Biochemist: A loop phenylalanine stands out at this site on the Cyanovirin-N domain-containing protein from Scleroderma citrinum Foug A.

The target sequence is: MYLFGSLILAAISTCSAANELNHFAYSCDSSTLSGTVLISNCQREDGLYVSSSIDLVDCLVNTNGILAYCQNGNYGPTCSGYSLSGTVLSCTCLDFQQAGQSTSIDLNCCVTNTDGTLTC

The starting minibinder, 71 residues long, is: QSKREILEEILKMLDELIKEAKDPDLREELELLKQATERVLKKAEEEGSDSPIEANFNFIVANVKILAAQQ

Structure prediction before any mutation:
């Protein structure tokens, strides 16, 4: 068993399957996409709405042509053709064979509104 | 250690993962990821720049972690 390789994997940032704990759309509306940046009007705890944004490269990864939740996954360089319909991001992502795969992910899986600030 | 050197180590790790994989579908995905990693390193050498490595680094690293966890 080659233990050196396991240590390198352990030092690299964590990726995991999408978690349904984050539902920004319950308190944000009017979401738009500028490149990889999600922009939305989000309600603060005091009830006022503010414009908030988050760069989704901090939230998503390309897993063999399929978008998935992964902090700092930097999906942008291997994906293109972004569109947003409601809270669903769609795009084309390259798989391991460099073939373009159509993929989508509901950003409610992954993005949270905390007092008017979008995080993942 | 540079991102190029990390990808070279990932190729060695992929060889071990392929050898140990019992699921033929997982083994095929690992072989494809190895080929993708080799292609990135070859393209960087041909271009004389690290741009292909920078663009594909997170993609390769994340997928190695995901597939390794399935062993």
């Amino acid at each position: 068993m080659y233990l050196f390789g396991s240590l390198i994997l352990a030092a690299i940032s964590t990726c995991s399957a999408a978690n349904e704990l984050n539902h920004f759309a319950y308190s944000c509306d009017s979401s738009t996409l500028s490149g990889t940046v999600l922009i939305s009007n989000c309600q603060r705890e005091d009830g006022l709405y503010v414009s908030s944004s988050i760069d989704l490269v901090d939230c998503l990864v390309n897993t063999n042509g399929i978008l998935a939740y992964c902090q700092n996954g930097n999906y942008g360089p291997t994906c293109s053709g972004y569109s947003l319909s409601g809270t669903v991001l769609s795009c084309t992502c390259l798989d391991f064979q460099q073939a373009g795969q159509s993929t989508s992910i509901d950003l409610n899986c992954c993005v949270t509104n905390t007092d008017g600030t979008l995080t993942c | 250690q540079s991102k190029r050197e990390i990808l070279e180590e990932i190729l060695k790790m992929l060889d071990e993962l392929i050898k140990e994989a019992k699921d033929p579908d997982l083994r095929e995905e690992l072989e494809l990821l190895k080929q993708a990693t080799e292609r990135v390193l070859k393209k960087a050498e041909e271009e004389g720049s690290d741009s292909p490595i920078e663009a594909n680094f997170n993609f390769i690293v994340a997928n190695v972690k995901i597939l390794a966890a399935q062993q």

Structural biologist: That is the target's Phe96. Every structure and binding effect here is computed, with nothing measured at the bench.

Biochemist: The first trial is L32Y+V64D. Binder Leu32, in helix 2, rests against target Phe96 and Gln97, while Val64, in helix 3, grazes target Leu9. Which way would binding move?

Structural biologist: Sharply downward, by prediction. The variant has no reliable placement on the target. A charge near hydrophobic Leu9 or a bulkier ring beside Phe96 could be responsible.

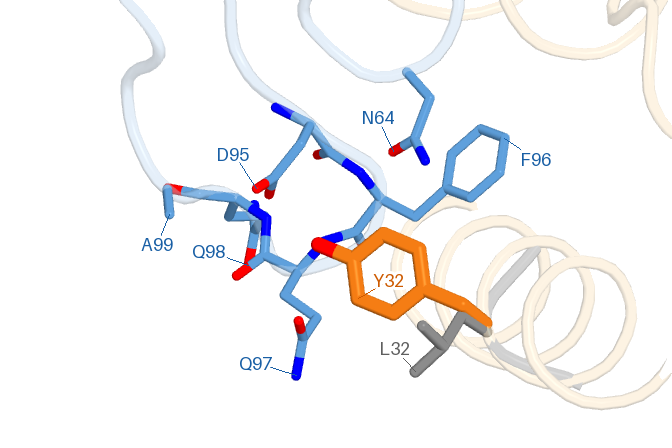
L32Y is overlaid on the earlier pose near target Phe96 and Gln97, with the old side chain gray, the new one orange and target residues blue. Here and below, any dashes link polar atoms that lie close in one sampled model; the description keeps to bonds found in a majority of the models.

Biochemist: I only have budget for improvements. Does L33M+A36L qualify? Both original helix 2 residues contact target Phe96.

Structural biologist: It doesn't; predicted binding goes down. No dependable pose emerges, so I can only infer that the space around that ring suits the original shapes better.

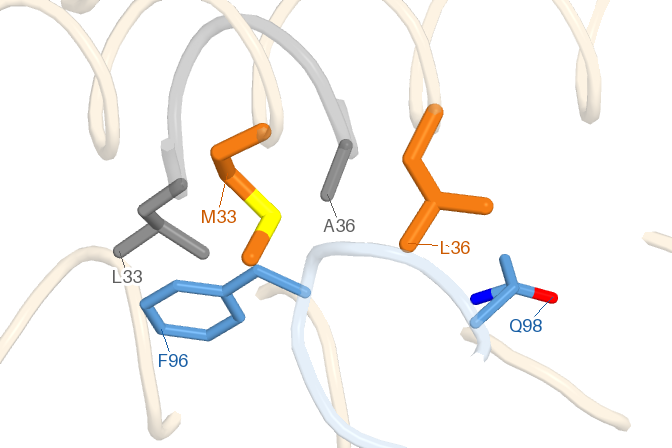
L33M+A36L is shown with target Phe96 and Gln98.

Biochemist: Imagine R39D+N63S. Binder Arg39 hydrogen-bonds to target Gln98 and the Phe96 backbone. Binder Asn63 bonds to the target's Asn62 backbone and touches Phe96. How would affinity compare?

Structural biologist: Much lower in the prediction, with no trustworthy pose. Both side chains get shorter and may no longer reach their partners. The starting design remains the current lead.

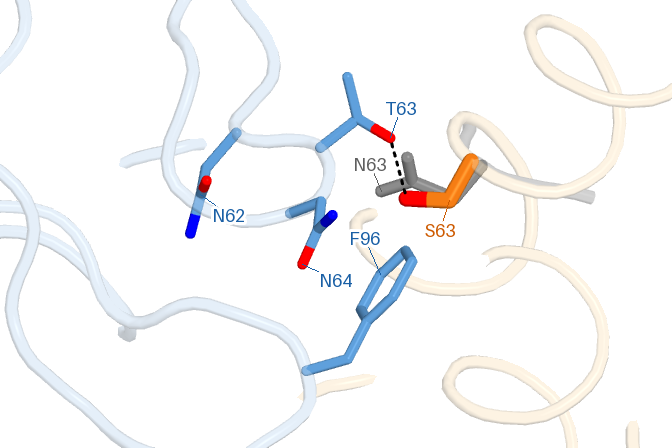
N63S is shown with target Asn62, Thr63 and Phe96.

Biochemist: In what direction would K43Q+N58D move binding? Lys43, in helix 2, has no lasting target contact; Asn58, in helix 3, bonds to the target's Asn72 backbone and lies against Asn74.

Structural biologist: Strongly upward, as modelled, making this the current lead. Asp58 hydrogen-bonds to target Asn74, while Gln43 has no steady partner. A carboxylate accepts hydrogen bonds well from an amide, which may explain the gain, though neither change is tested alone.

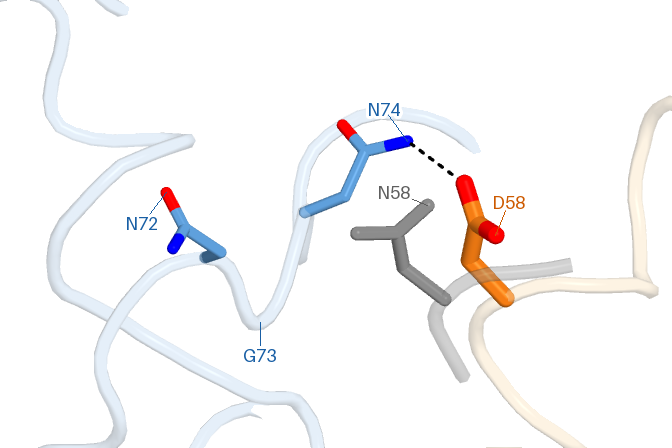
N58D is shown with target Asn72, Gly73 and Asn74.

Biochemist: Is E16D+A62V+L67Q worth paying for? Glu16, in helix 1, contacts target Tyr2. In helix 3, Ala62 brushes target Val61 and Leu67 meets target Phe96.

Structural biologist: No; predicted binding falls steeply. Val62 settles against Val61, and binder Asn63 gains a bond to target Thr63, but Asp16 and Gln67 lose their contacts. Shortening one side chain and making the other polar probably costs more than is gained.

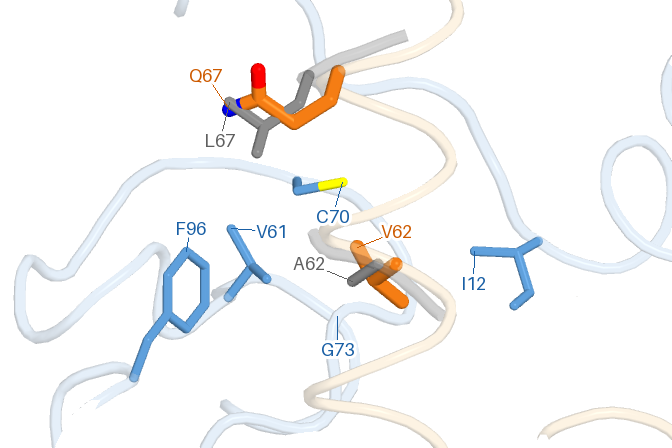
A62V+L67Q is shown with target Val61 and Phe96.

Biochemist: Suppose only F59M+V64T differs from the current lead. In helix 3, Phe59 sits against target Asn62, Thr78 and Phe96, and Val64 now lacks a steady contact. How does affinity compare?

Structural biologist: It is predicted to be higher, so both changes stay. Met59 only skims those residues and target Gly73, and Thr64 grazes target Leu9. Binder Asn63 gains a bond to target Thr63, while binder Leu67 leaves Phe96. Flexible methionine may let the helix settle differently, but the contacts don't clearly explain the gain.

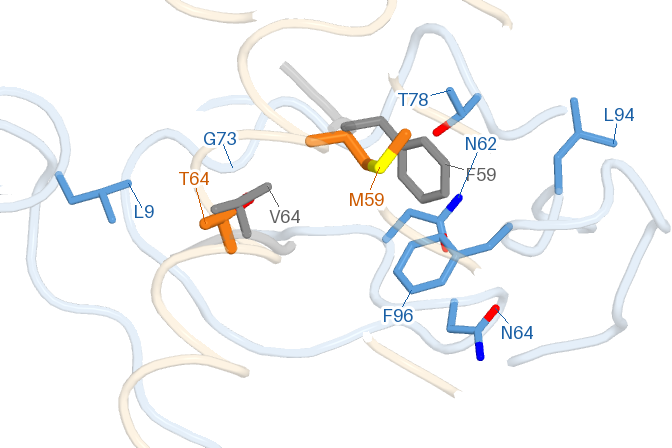
F59M+V64T is shown with target Leu9, Asn62, Thr78 and Phe96.

Biochemist: Where would R39M+N56V take binding? Binder Arg39 bonds to the target's Phe96 backbone and lies along Gln98; Asn56, in helix 3, just reaches target Thr78.

Structural biologist: Far downward, by prediction. Met39 only brushes Gln98 and Val56 still grazes Thr78, although binder Ala62 gains contact with target Val61. Methionine cannot replace arginine's hydrogen bond, a plausible source of the loss.

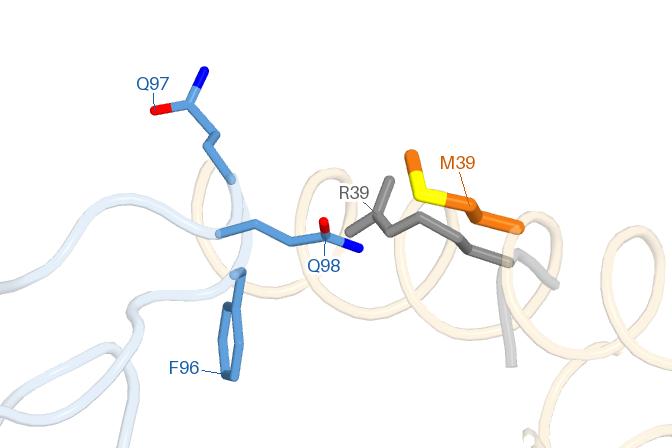
R39M is shown with target Phe96, Gln97 and Gln98.

Biochemist: Does L32E+N63S make my budget? Binder Leu32 contacts target Phe96 and Gln97. Binder Asn63 bonds to target Thr63 and the Asn62 backbone, and touches Phe96.

Structural biologist: It doesn't; computed binding drops heavily. Glu32 makes only glancing contacts, and Ser63 keeps Thr63 and Phe96 but loses the backbone bond. Packing gained elsewhere apparently cannot offset that loss and a charge beside the aromatic ring.

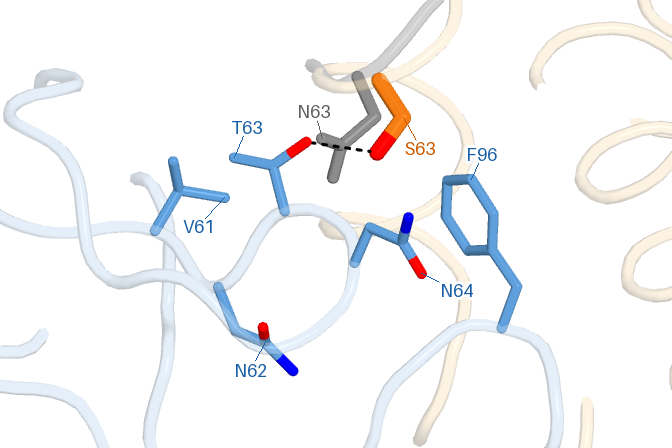
N63S is shown with target Val61, Asn62, Thr63 and Phe96.

Biochemist: Picture L17M+K65Q. Leu17, in helix 1, grazes target Tyr2. Lys65, in helix 3, lies against target Leu9 and bonds to the backbone of target Ile12 and Ser13. What of affinity?

Structural biologist: Comparable, as predicted, so the current lead stands. Met17 has no steady contact, while Gln65 touches Leu9 and bonds to its backbone. One backbone interaction may substitute for the others.

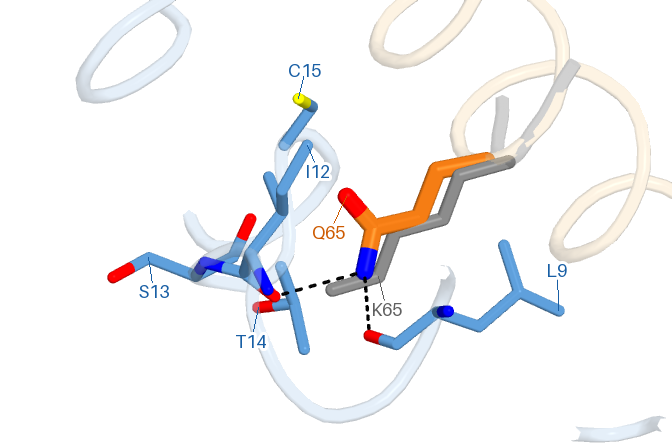
K65Q is shown with target Leu9, Ile12 and Ser13.

Biochemist: Would N56Y+D58T move binding? Binder Asn56 skims target Thr78, and binder Asp58 bonds to target Asn74.

Structural biologist: Steeply downward in the prediction, with no credible pose. Threonine is uncharged and branched near the backbone, so it may serve Asn74 poorly, but this trial cannot separate the changes.

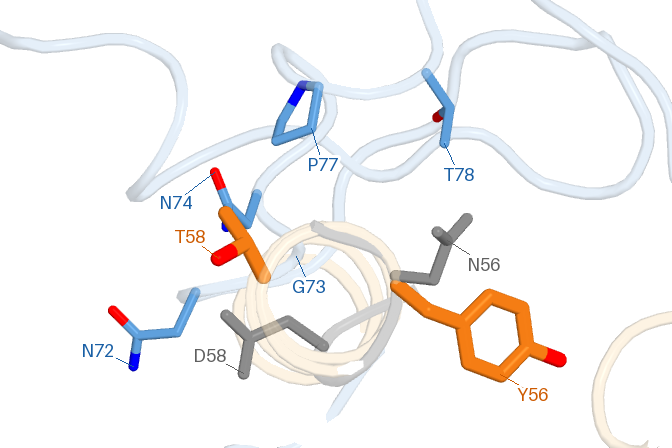
N56Y+D58T is overlaid on the earlier pose near target Asn74 and Thr78.

Biochemist: Would M13I+A55K+N56Y earn its cost? Met13, in helix 1, contacts target Gly5 and Leu9. In helix 3, Ala55 brushes target Pro77 and Thr78, and Asn56 brushes Thr78.

Structural biologist: It would; predicted binding rises, and this becomes the current lead. Ile13 keeps the same partners, Lys55 touches only lightly, and Tyr56 spreads across target Thr78, Leu94 and Gln98. Binder Gln43 now bonds to Gln98 and binder Met59 packs more closely, although binder Leu32 loses its packing and the bond to target Thr63 goes. The tyrosine ring plausibly covers more surface, though credit is shared. Its presence here suggests D58T was the previous trial's problem.

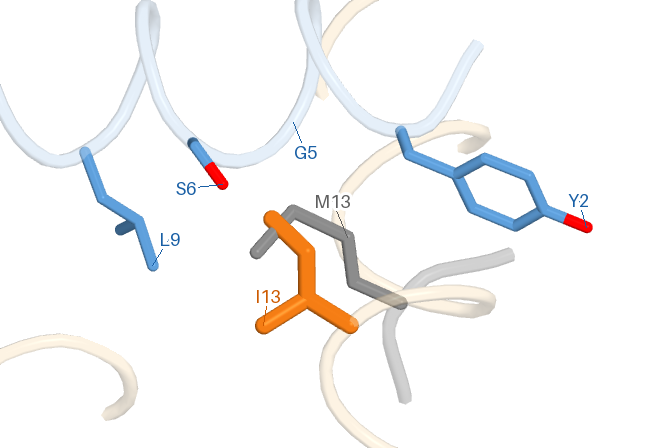
M13I is shown with target Gly5 and Leu9.

Biochemist: Imagine adding L33F+T64N. Binder Leu33 rests on target Phe96, and binder Thr64 grazes target Leu9. How would affinity compare?

Structural biologist: Expected affinity is much lower, and the pose is uncertain. Phenylalanine may crowd Phe96, and asparagine tends to weaken helices; either could contribute.

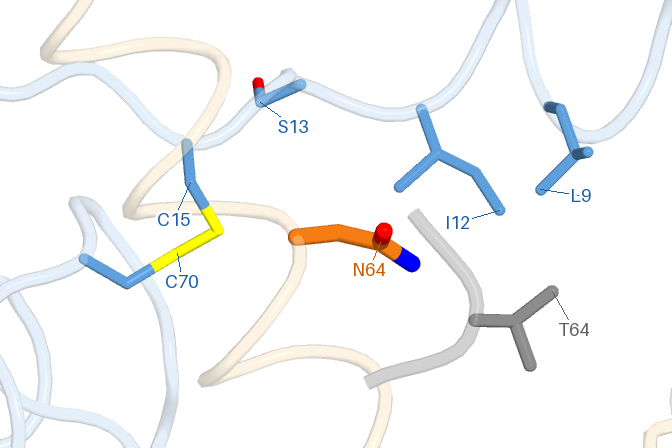
T64N is overlaid on the earlier pose near target Leu9 and Ile12.

Biochemist: Which direction for E9S+K55W+Y56M? Glu9, in helix 1, contacts target Ile8. Binder Lys55 skims target Pro77, Thr78 and Leu94, and binder Tyr56 covers target Thr78, Leu94 and Gln98.

Structural biologist: Predicted binding goes far downward. Trp55 bonds to the Pro77 backbone and meets Leu94, but Ser9 loses Ile8 and Met56 only grazes Thr78 and Gln98. The lost packing probably outweighs what tryptophan adds.

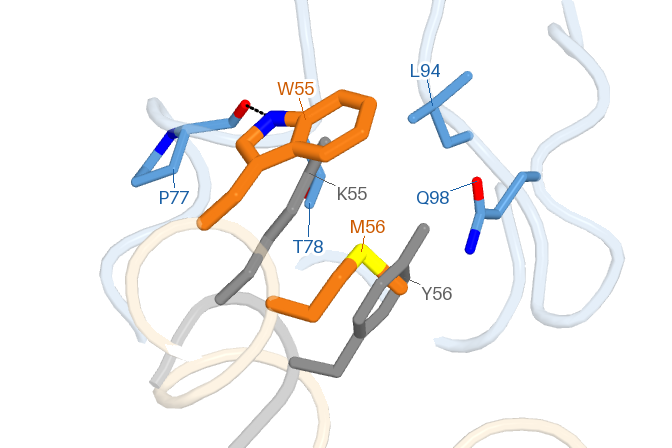
K55W+Y56M is shown with target Pro77, Thr78, Leu94 and Gln98.

Biochemist: Does K12V+K55H qualify for funding? Lys12, in helix 1, just reaches target Met1, and binder Lys55 lightly touches target Pro77, Thr78 and Leu94.

Structural biologist: No; modelled binding falls sharply. His55 contacts Pro77 and bonds to its backbone, while Val12 has no steady partner. Binder Met59 loses target Asn62, and binder Leu32 regains target Phe96. These contacts don't explain so large a drop.

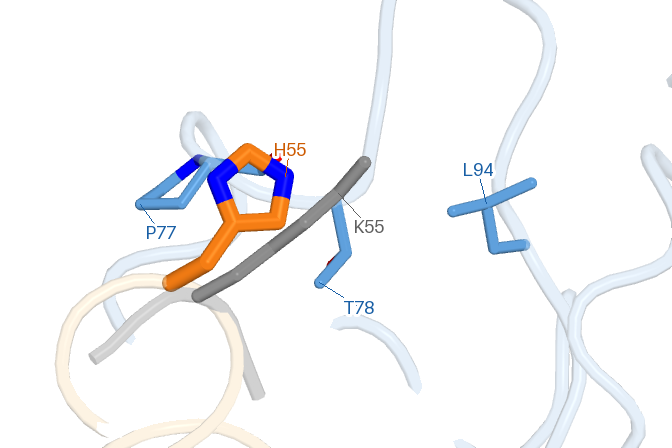
K55H is shown with target Pro77, Thr78 and Leu94.

Biochemist: Consider E29Y+M59N+N63T. Glu29, in helix 2, bonds to target Asn64. Binder Met59 meets target Asn62 and Thr78, and binder Asn63 bonds to the Asn62 backbone. All three touch target Phe96. How does affinity compare?

Structural biologist: Far lower, by prediction, and the binder shifts. Tyr29 contacts target Phe4, Ile8, Asn64 and Phe96, but Asn59 and Thr63 on the binder make only faint contacts. Losing the hydrogen bonds and methionine's packing likely loosens the interface.

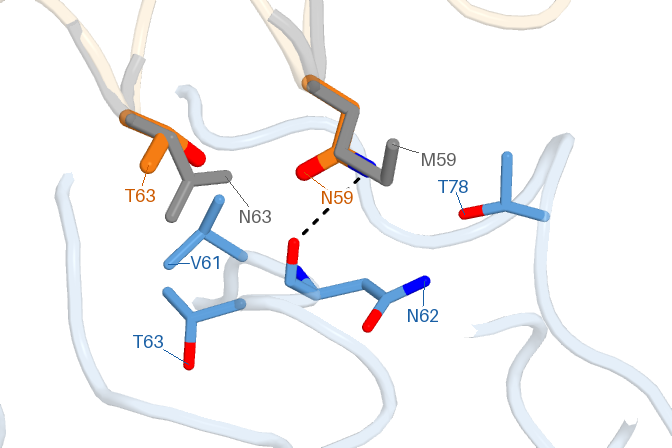
M59N+N63T is shown near target Asn62, Thr63 and Thr78, with the old binder overlaid on the new pose.

Biochemist: How would Y56R+N63Q move binding? Binder Tyr56 lies across target Thr78, Leu94 and Gln98; binder Asn63 holds the target's Asn62 backbone and touches Phe96.

Structural biologist: Strongly downward, as computed, with no reliable pose. Arginine lacks the aromatic ring, and glutamine's extra carbon may misplace the amide.

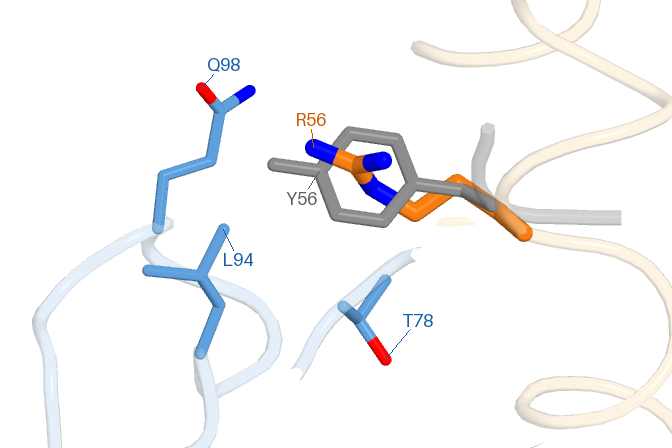
Y56R is shown with target Thr78, Leu94 and Gln98.

Biochemist: Which design is best overall?

Structural biologist: The one carrying M13I+K43Q+A55K+N56Y+N58D+F59M+V64T. It is predicted to bind far better than the start, with a confidently modelled interface.

Its sequence is: QSKREILEEILKILDELIKEAKDPDLREELELLKQATERVLKQAEEEGSDSPIEKYFDMIVANTKILAAQQ

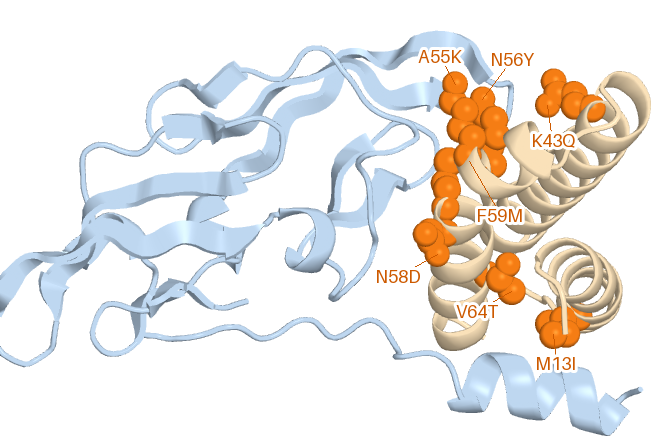
The final complex has the target in pale blue, the binder in pale orange and side chains differing from the start as orange spheres.

Biochemist: So what does this target want from a binder?

Structural biologist: The predictions favor surrounding target Phe96 with closely fitting nonpolar side chains: binder Leu33, small Ala36 and flexible Met59. Around them they favor hydrogen-bonding groups of suitable reach: binder Arg39 to the Phe96 backbone, Asn63 to the target's Asn62 backbone, Asp58 to target Asn74, Glu29 to target Asn64 and Gln43 to target Gln98. The binder's aromatic Tyr56 covers the patch around target Leu94, while its aliphatic Ile13 meets the target helix at Gly5 and Leu9.

They disfavor extra bulk or new charge beside Phe96, and every variant replacing binder Arg39, Lys55, Tyr56, Asp58 or Asn63 fares much worse. Those changes all come in combinations, so individual blame is an inference. Above all, the predictions argue against giving up established hydrogen bonds and packing for a new contact elsewhere.